The binder covers a surface formed by helices near the target's C-terminal end, neighbouring loops and a little β-strand, where hydrophobic side chains lie among acidic ones. The target is a VOC domain-containing protein from Lactococcus, possibly just one domain of it, and the binder is a 78-residue minibinder that presents two helices to it.

Target sequence: MTKLKFEGVLLTVKNFQRARAFYENLLDQIPIDNTDCNEQIITYESGISLASESAYLSWLQVDKHPHFKTTRRANTSQLYFEVDDLDAFHTLLTSKIVVDWIHKPIDSGYGTRTMRFYDYDGHTIEVAQSLPVLVQRSFAQGMKIEDIAEHFDLPIETIQTFLLEVEVSKKAN

Starting binder: MMFFPLNQRLSGSQIAEVRAERAYLRERSAQYIRRIRESLASGDDSEAARRQRQNDLRQLRRLVRDIMYLSALLRNNA

In silico complex, binder last:
Amino acid sequence: MTKLKFEGVLLTVKNFQRARAFYENLLDQIPIDNTDCNEQIITYESGISLASESAYLSWLQVDKHPHFKTTRRANTSQLYFEVDDLDAFHTLLTSKIVVDWIHKPIDSGYGTRTMRFYDYDGHTIEVAQSLPVLVQRSFAQGMKIEDIAEHFDLPIETIQTFLLEVEVSKKAN
Amino acid sequence: MMFFPLNQRLSGSQIAEVRAERAYLRERSAQYIRRIRESLASGDDSEAARRQRQNDLRQLRRLVRDIMYLSALLRNNA
């Protein structure tokens, strides 16, 4: 019996070095040490890979098939990220680039905020406010656990578990 | 997870389906909570244990986000 393993996603990009700067410096992606990019491909610890469009098309061994093309802004997929402070990230992002917005930060209507934009190559990126961090901040500001649980309509045990996440992250440092 | 826009008016049978799905997700989230808390209580601070707790926390965050969406959908149809 053959076994299948999911190993990640590949995004094609037109300008490899600019795409690397975007993903590494703005989206905090960390290259895998054993990745040999030769300026054609890179893989991040998250499982995201970038490949130059020319390298990708050459791998298909479809000679000059003009109908086989990459499509920008296809709106058929997205990457999803969470961030500790969405407003701070929004400020950082807009100070560094002219953002190609799908929508600016909005209230989702169910307790979180999110924003969506395209990268330089038309791949959709969603960045949302981390709920565990929001819980942790409410607690640090003096809200009681019972009041936090009521505010988010979540069990107290869930709130307690999110608060333990901070201690786990600090110990890893 | 079933999807309905937050502003959609649901039938009684759709509301029942949403409630059942939320209950299922709450049960799944409780399983992850127990795993995380048991792992922390064990005192195992190995790299493998820390990585497993981070993975479990990631799954818990996804479930809780879905639960909150379904809760908002039910509130909008109250």

All structures and binding outcomes here come from computation, not from experiment. Each trial makes one replacement in the binder and is compared with the reference, the best design up to that point.

## Trial 1: R37K

Problem: What does R37K, an exchange of positive side chains in helix 1, do?

Solution: Predicted affinity holds steady. Arg37 packs against target Glu157, and Lys37 forms a salt bridge with it. Either cation seems to suit this acidic neighbour, and the starting design remains the reference.

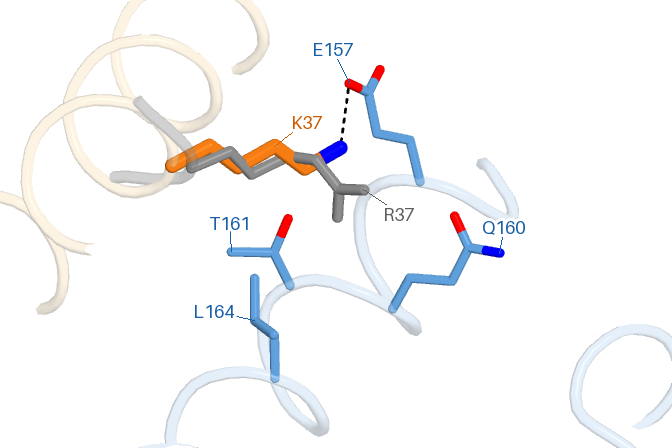
R37K beside target Glu157 and Thr161, with the old side chain gray, the new one orange and target residues blue. These views use one predicted model apiece and draw its polar contacts as dashes; a bond that most other predictions lack is treated as absent in the text.

## Trial 2: L60V

Problem: How does the shorter side chain of L60V fare in helix 2?

Solution: The variant underperforms badly in silico and is discarded. Leu60 rests on target Thr161 and Phe162, whereas the valine design cannot be placed reliably on the target. Valine's shorter reach and poorer fit to helices are plausible causes.

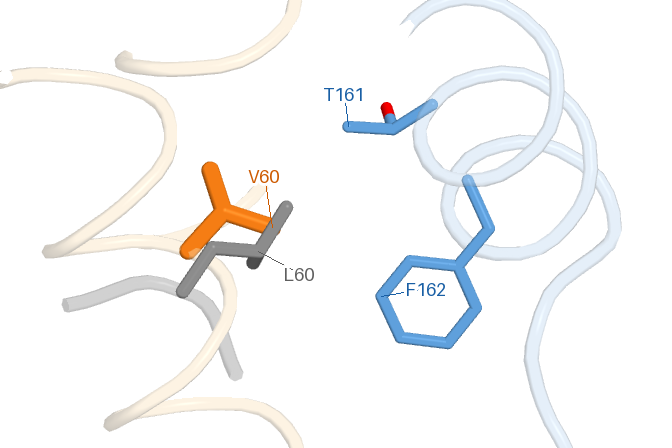
L60V with target Thr161 and Phe162.

## Trial 3: Q59M

Problem: What follows when Q59M makes the preceding position less polar?

Solution: The replacement is computed to be neutral, so Gln59 stays. Neither side chain keeps a steady hold on the target. Contacts appear elsewhere, from binder Ile33 to target Thr161 and binder Leu57 to target Val168, without evident benefit.

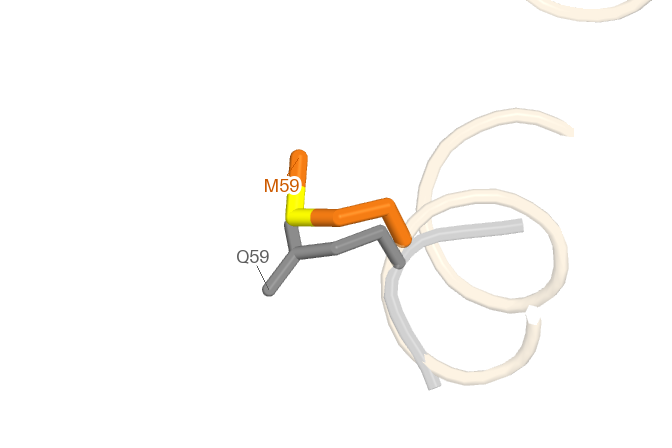
Q59M, with no target residue near enough to draw.

## Trial 4: Q54V

Problem: Does Q54V, earlier in helix 2, alter the prediction?

Solution: The variant is expected to bind about as well as the reference, which stands. Gln54 only grazes target Val168 and Ser169, while Val54 packs on Ala172. This contact near the target's chain end seems too peripheral to matter.

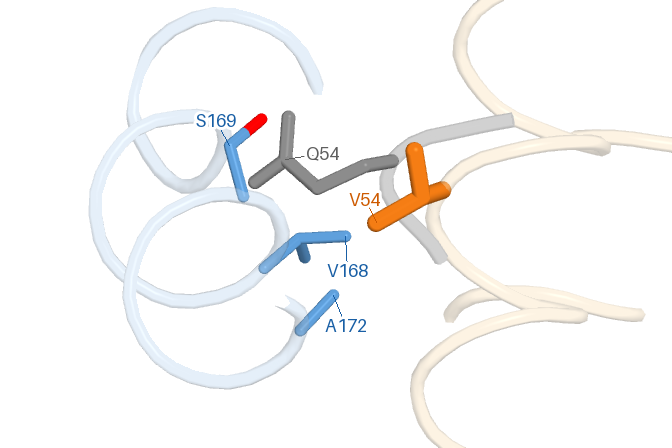
Q54V with target Val168, Ser169 and Ala172.

## Trial 5: M68F

Problem: M68F puts an aromatic ring into helix 2. What happens?

Solution: Predicted affinity falls sharply, and Met68 is retained. Methionine nestles among target Tyr110, Gly111, Leu131, Phe152 and Leu154; with phenylalanine, no trustworthy binding arrangement emerges. A flexible chain can probably follow this pocket's shape where a rigid ring cannot.

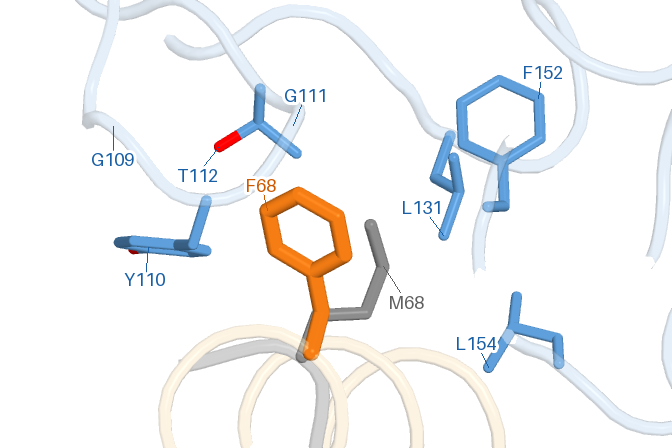
M68F laid onto the earlier design's pose, with target Tyr110, Leu131, Phe152 and Leu154.

## Trial 6: I33K

Problem: What is the effect of adding a charge to helix 1 with I33K?

Solution: The change is computed to be unfavorable and is dropped. Ile33 packs on target Glu157 and Thr158. Lys33 hydrogen-bonds to Thr161 and the Glu157 backbone, but the binder shifts. Its Ile36, Leu40 and Leu57 find new partners, while its Leu60 loses target Phe162 and its Val64 loses target Leu154. The hydrogen bonds apparently do not repay this disturbed hydrophobic packing.

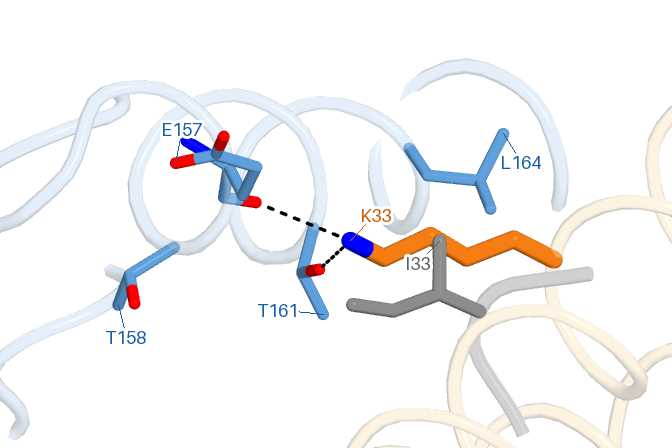
I33K with target Glu157, Thr158 and Thr161.

## Trial 7: V64A

Problem: V64A trims a side chain midway along helix 2. With what result?

Solution: Predicted affinity rises greatly, and this variant becomes the reference. Ala64 touches target Leu154 and Phe162 just as Val64 does. Binder Ile67 now reaches Leu154 too, although binder Ile36 loses its packing on target Thr161. The smaller residue may let the helix settle more snugly, and alanine also favors helical structure.

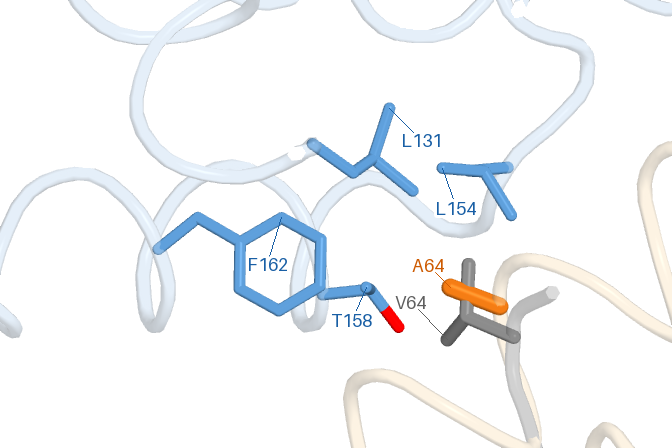
V64A with target Leu154 and Phe162.

## Trial 8: L57F

Problem: With Ala64 in place, how does L57F in helix 2 perform?

Solution: It outperforms the reference in silico and succeeds it, so Ala64 and Phe57 both go forward. Leu57 lies against target Glu165 and Val168, whereas Phe57 lies against Thr161 and Glu165. Binder Ile33 also gains target Thr161, and binder Leu40 gains target Leu164. The broad ring plausibly improves the fit of both binder helices against this target helix.

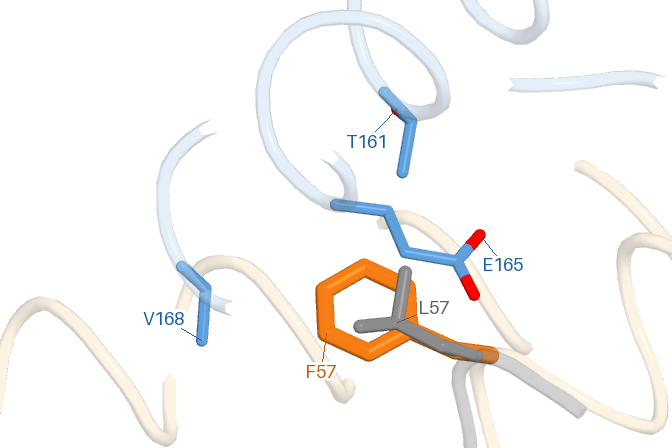
L57F with target Thr161, Glu165 and Val168.

## Trial 9: F57W

Problem: What does a still larger ring, F57W, do there?

Solution: The variant performs on a par with the reference in silico, and Phe57 stays. Trp57 swaps packing on target Thr161 for a hydrogen bond to its backbone, and covers Leu164, Glu165 and Val168. Binder Ile36 also regains Thr161. There is room for either ring, but extra contacts bring no clear predicted gain.

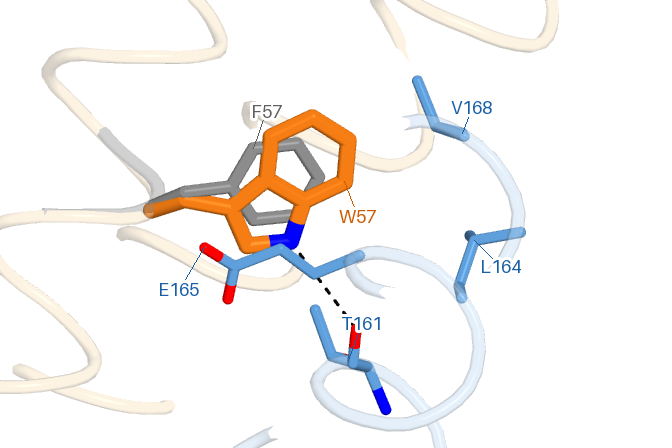
F57W with target Thr161, Leu164, Glu165 and Val168.

## Trial 10: I67T

Problem: How does the smaller, more polar side chain of I67T fare in helix 2?

Solution: Predicted affinity is essentially unchanged, as is the reference. Both Ile67 and Thr67 pack on target Leu154. Threonine's methyl group may supply all that this contact needs.

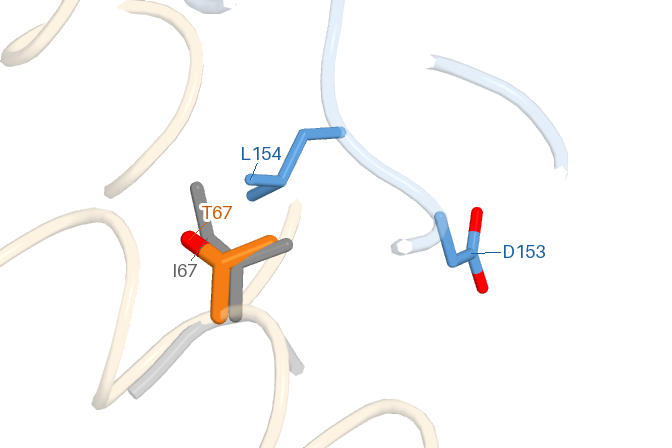
I67T with target Asp153 and Leu154.

## Trial 11: I36L

Problem: Does moving a side-chain branch in helix 1, as I36L does, matter?

Solution: The replacement is computed to be neutral and is not adopted. Isoleucine and leucine alike only brush target Thr161, so their difference in shape probably goes unfelt.

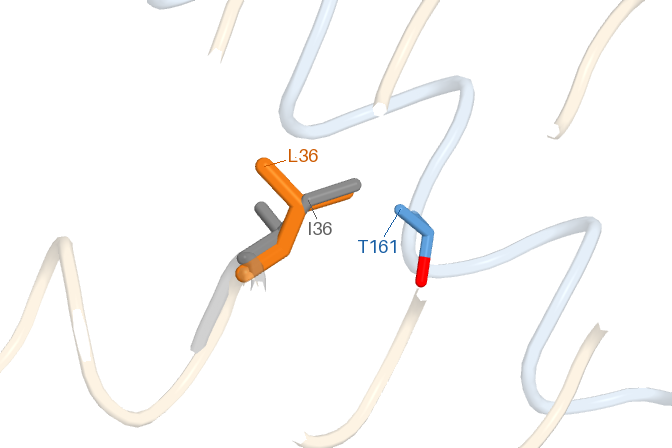
I36L with target Thr161.

## Trial 12: R75V

Problem: R75V removes a charge near the end of helix 2. What follows?

Solution: The variant is expected to be neither a stronger nor a weaker binder, and Arg75 remains. Arginine has only a glancing contact with target Asp153, and valine has no lasting partner. Opposite charges that hardly meet seem to offer little to lose.

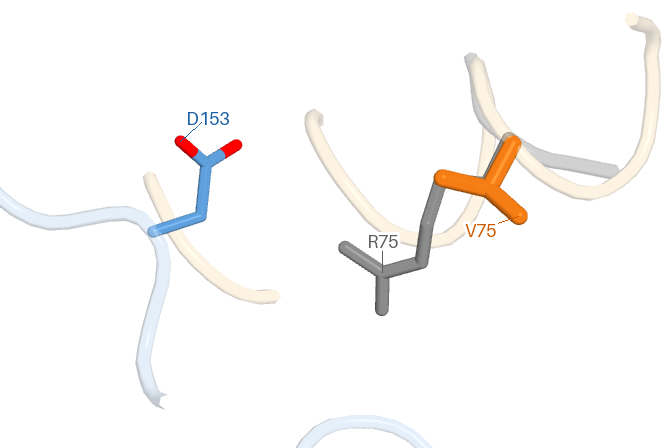
R75V with target Asp153.

## Trial 13: L40F

Problem: What comes of placing a ring in helix 1 with L40F?

Solution: Predicted affinity stays level, so the reference keeps Leu40. Leucine packs on target Leu164, and phenylalanine extends this to Val168. The edge of the interface appears to accept extra bulk without rewarding it.

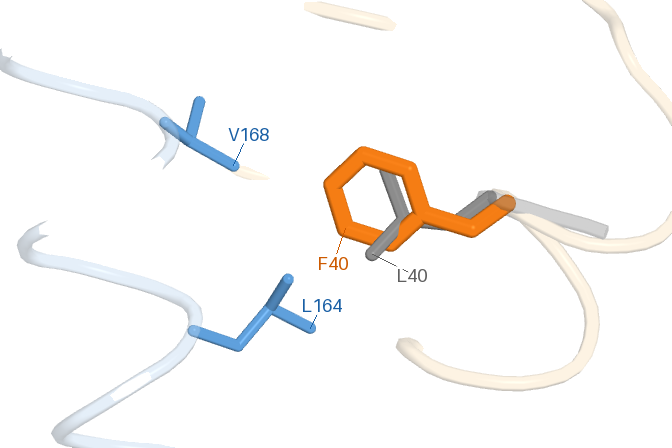
L40F with target Leu164 and Val168.

## Trial 14: M68Y

Problem: How does M68Y, a ring bearing a hydroxyl, behave in helix 2?

Solution: The variant is expected to be a much weaker binder and is rejected. Tyr68 keeps target Tyr110, Gly111 and Phe152 and adds Gly109, but misses Leu131 and Leu154, which methionine reaches. Binder Leu6 and Ala72 lose their hold on the target's Gly109–Tyr110 loop, though binder Arg65 gains Tyr110. Together with M68F, this suggests that the pocket accommodates rings poorly.

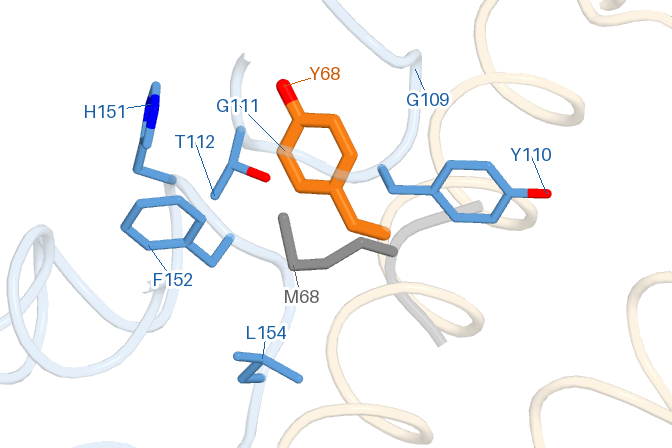
M68Y with target Gly109, Tyr110, Phe152 and Leu154.

## Trial 15: F57I

Problem: What happens when F57I puts a branched aliphatic side chain in helix 2?

Solution: The change is computed to be strongly unfavorable, and Phe57 is kept. Ile57 retains target Glu165 but loses Thr161, as does binder Ile33. Leucine also misses Thr161, while both aromatic residues engage it, so reach probably matters. Isoleucine's branching next to the helix backbone may add a further cost.

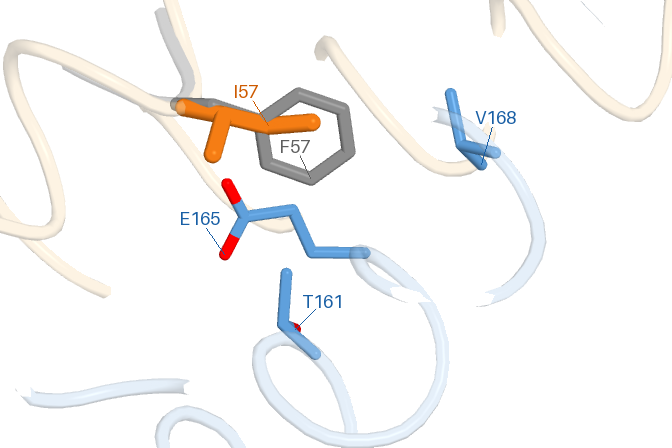
F57I with target Thr161 and Glu165.

## Trial 16: R61I

Problem: R61I trades charge for hydrophobicity in helix 2. How does it compare?

Solution: It underperforms in silico, leaving Arg61 in place. Ile61 preserves packing on target Pro132 and Phe162 but cannot form arginine's salt bridges to Glu82 and Glu165. Binder Phe57 and Arg65 gain contacts, while binder Ile33 and Leu40 lose some. Leaving these target glutamates without Arg61's charge is the likeliest cost.

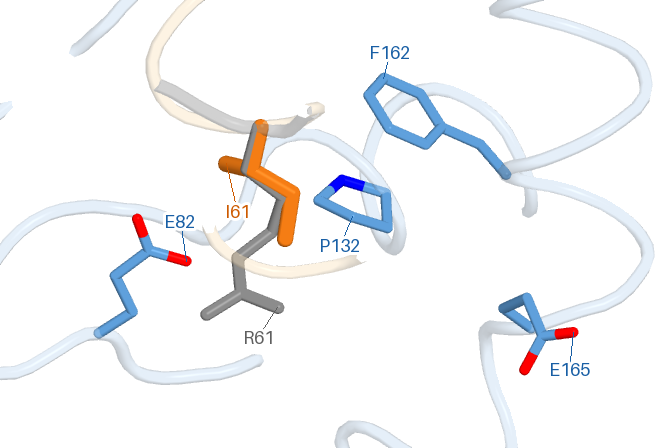
R61I with target Glu82, Pro132, Phe162 and Glu165.

## Trial 17: S29H

Problem: What does the larger polar side chain of S29H do in helix 1?

Solution: Predicted affinity falls, and Ser29 stays. Serine scarcely meets target Thr158, whereas histidine packs on it and forms a hydrogen bond. However, binder Phe57 loses target Thr161 and binder Arg61 loses target Phe162. The added bulk may nudge helix 2 out of its preferred seat.

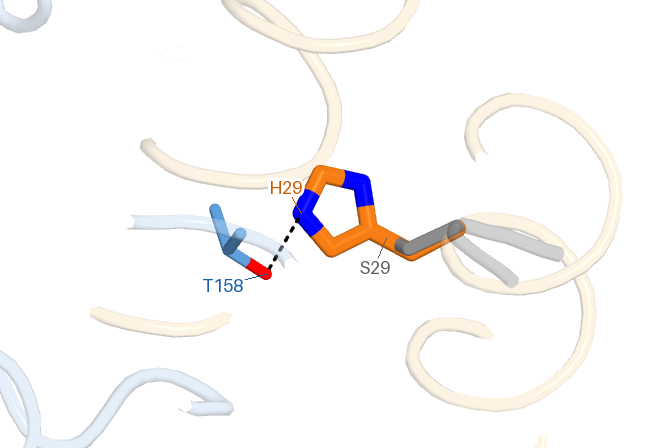
S29H with target Thr158.

## What this target wants

The best design overall carries V64A and L57F. It is expected to be a much stronger binder than the starting design, and its interface is predicted with confidence.

Final binder: MMFFPLNQRLSGSQIAEVRAERAYLRERSAQYIRRIRESLASGDDSEAARRQRQNDFRQLRRLARDIMYLSALLRNNA

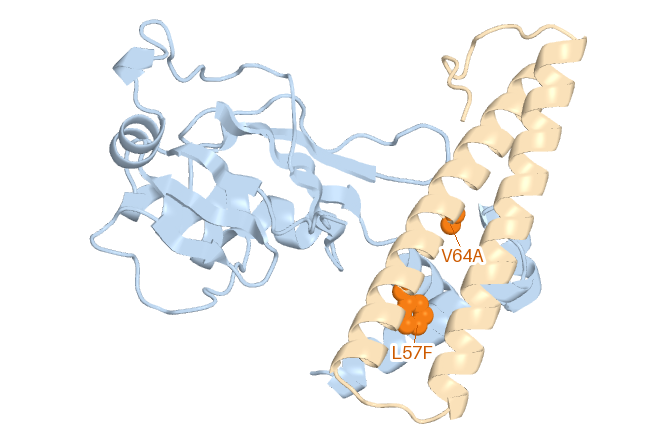
The final complex, with the target pale blue, the binder pale orange and the side chains changed by V64A and L57F as orange spheres.

The predictions favor a close-fitting helix 2 with side chains sized to each site. That means an aromatic ring at position 57 against target Thr161 and Glu165, leucine at 60 against Thr161 and Phe162, small alanine at 64 over Leu154 and Phe162, and flexible methionine at 68 in the pocket lined by Tyr110, Leu131, Phe152 and Leu154. On helix 1, they favor isoleucine at 33 and small serine at 29.

Positive charge suits the surrounding acids, above all binder Arg61 between target Glu82 and Glu165. The final model also pairs binder Arg65 with Glu82, Arg37 with Glu157, and Arg22 and Arg26 with Asp153, although no trial removes those charges. Binder positions 36, 37, 40, 54, 59, 67 and 75 tolerate the replacements tried.

The predictions disfavor rings at binder position 68, β-branched side chains at 57, 60 and 64, and isoleucine in place of Arg61. They also disfavor lysine at 33 and histidine at 29, whose new hydrogen bonds come with lost packing at the centre of the interface.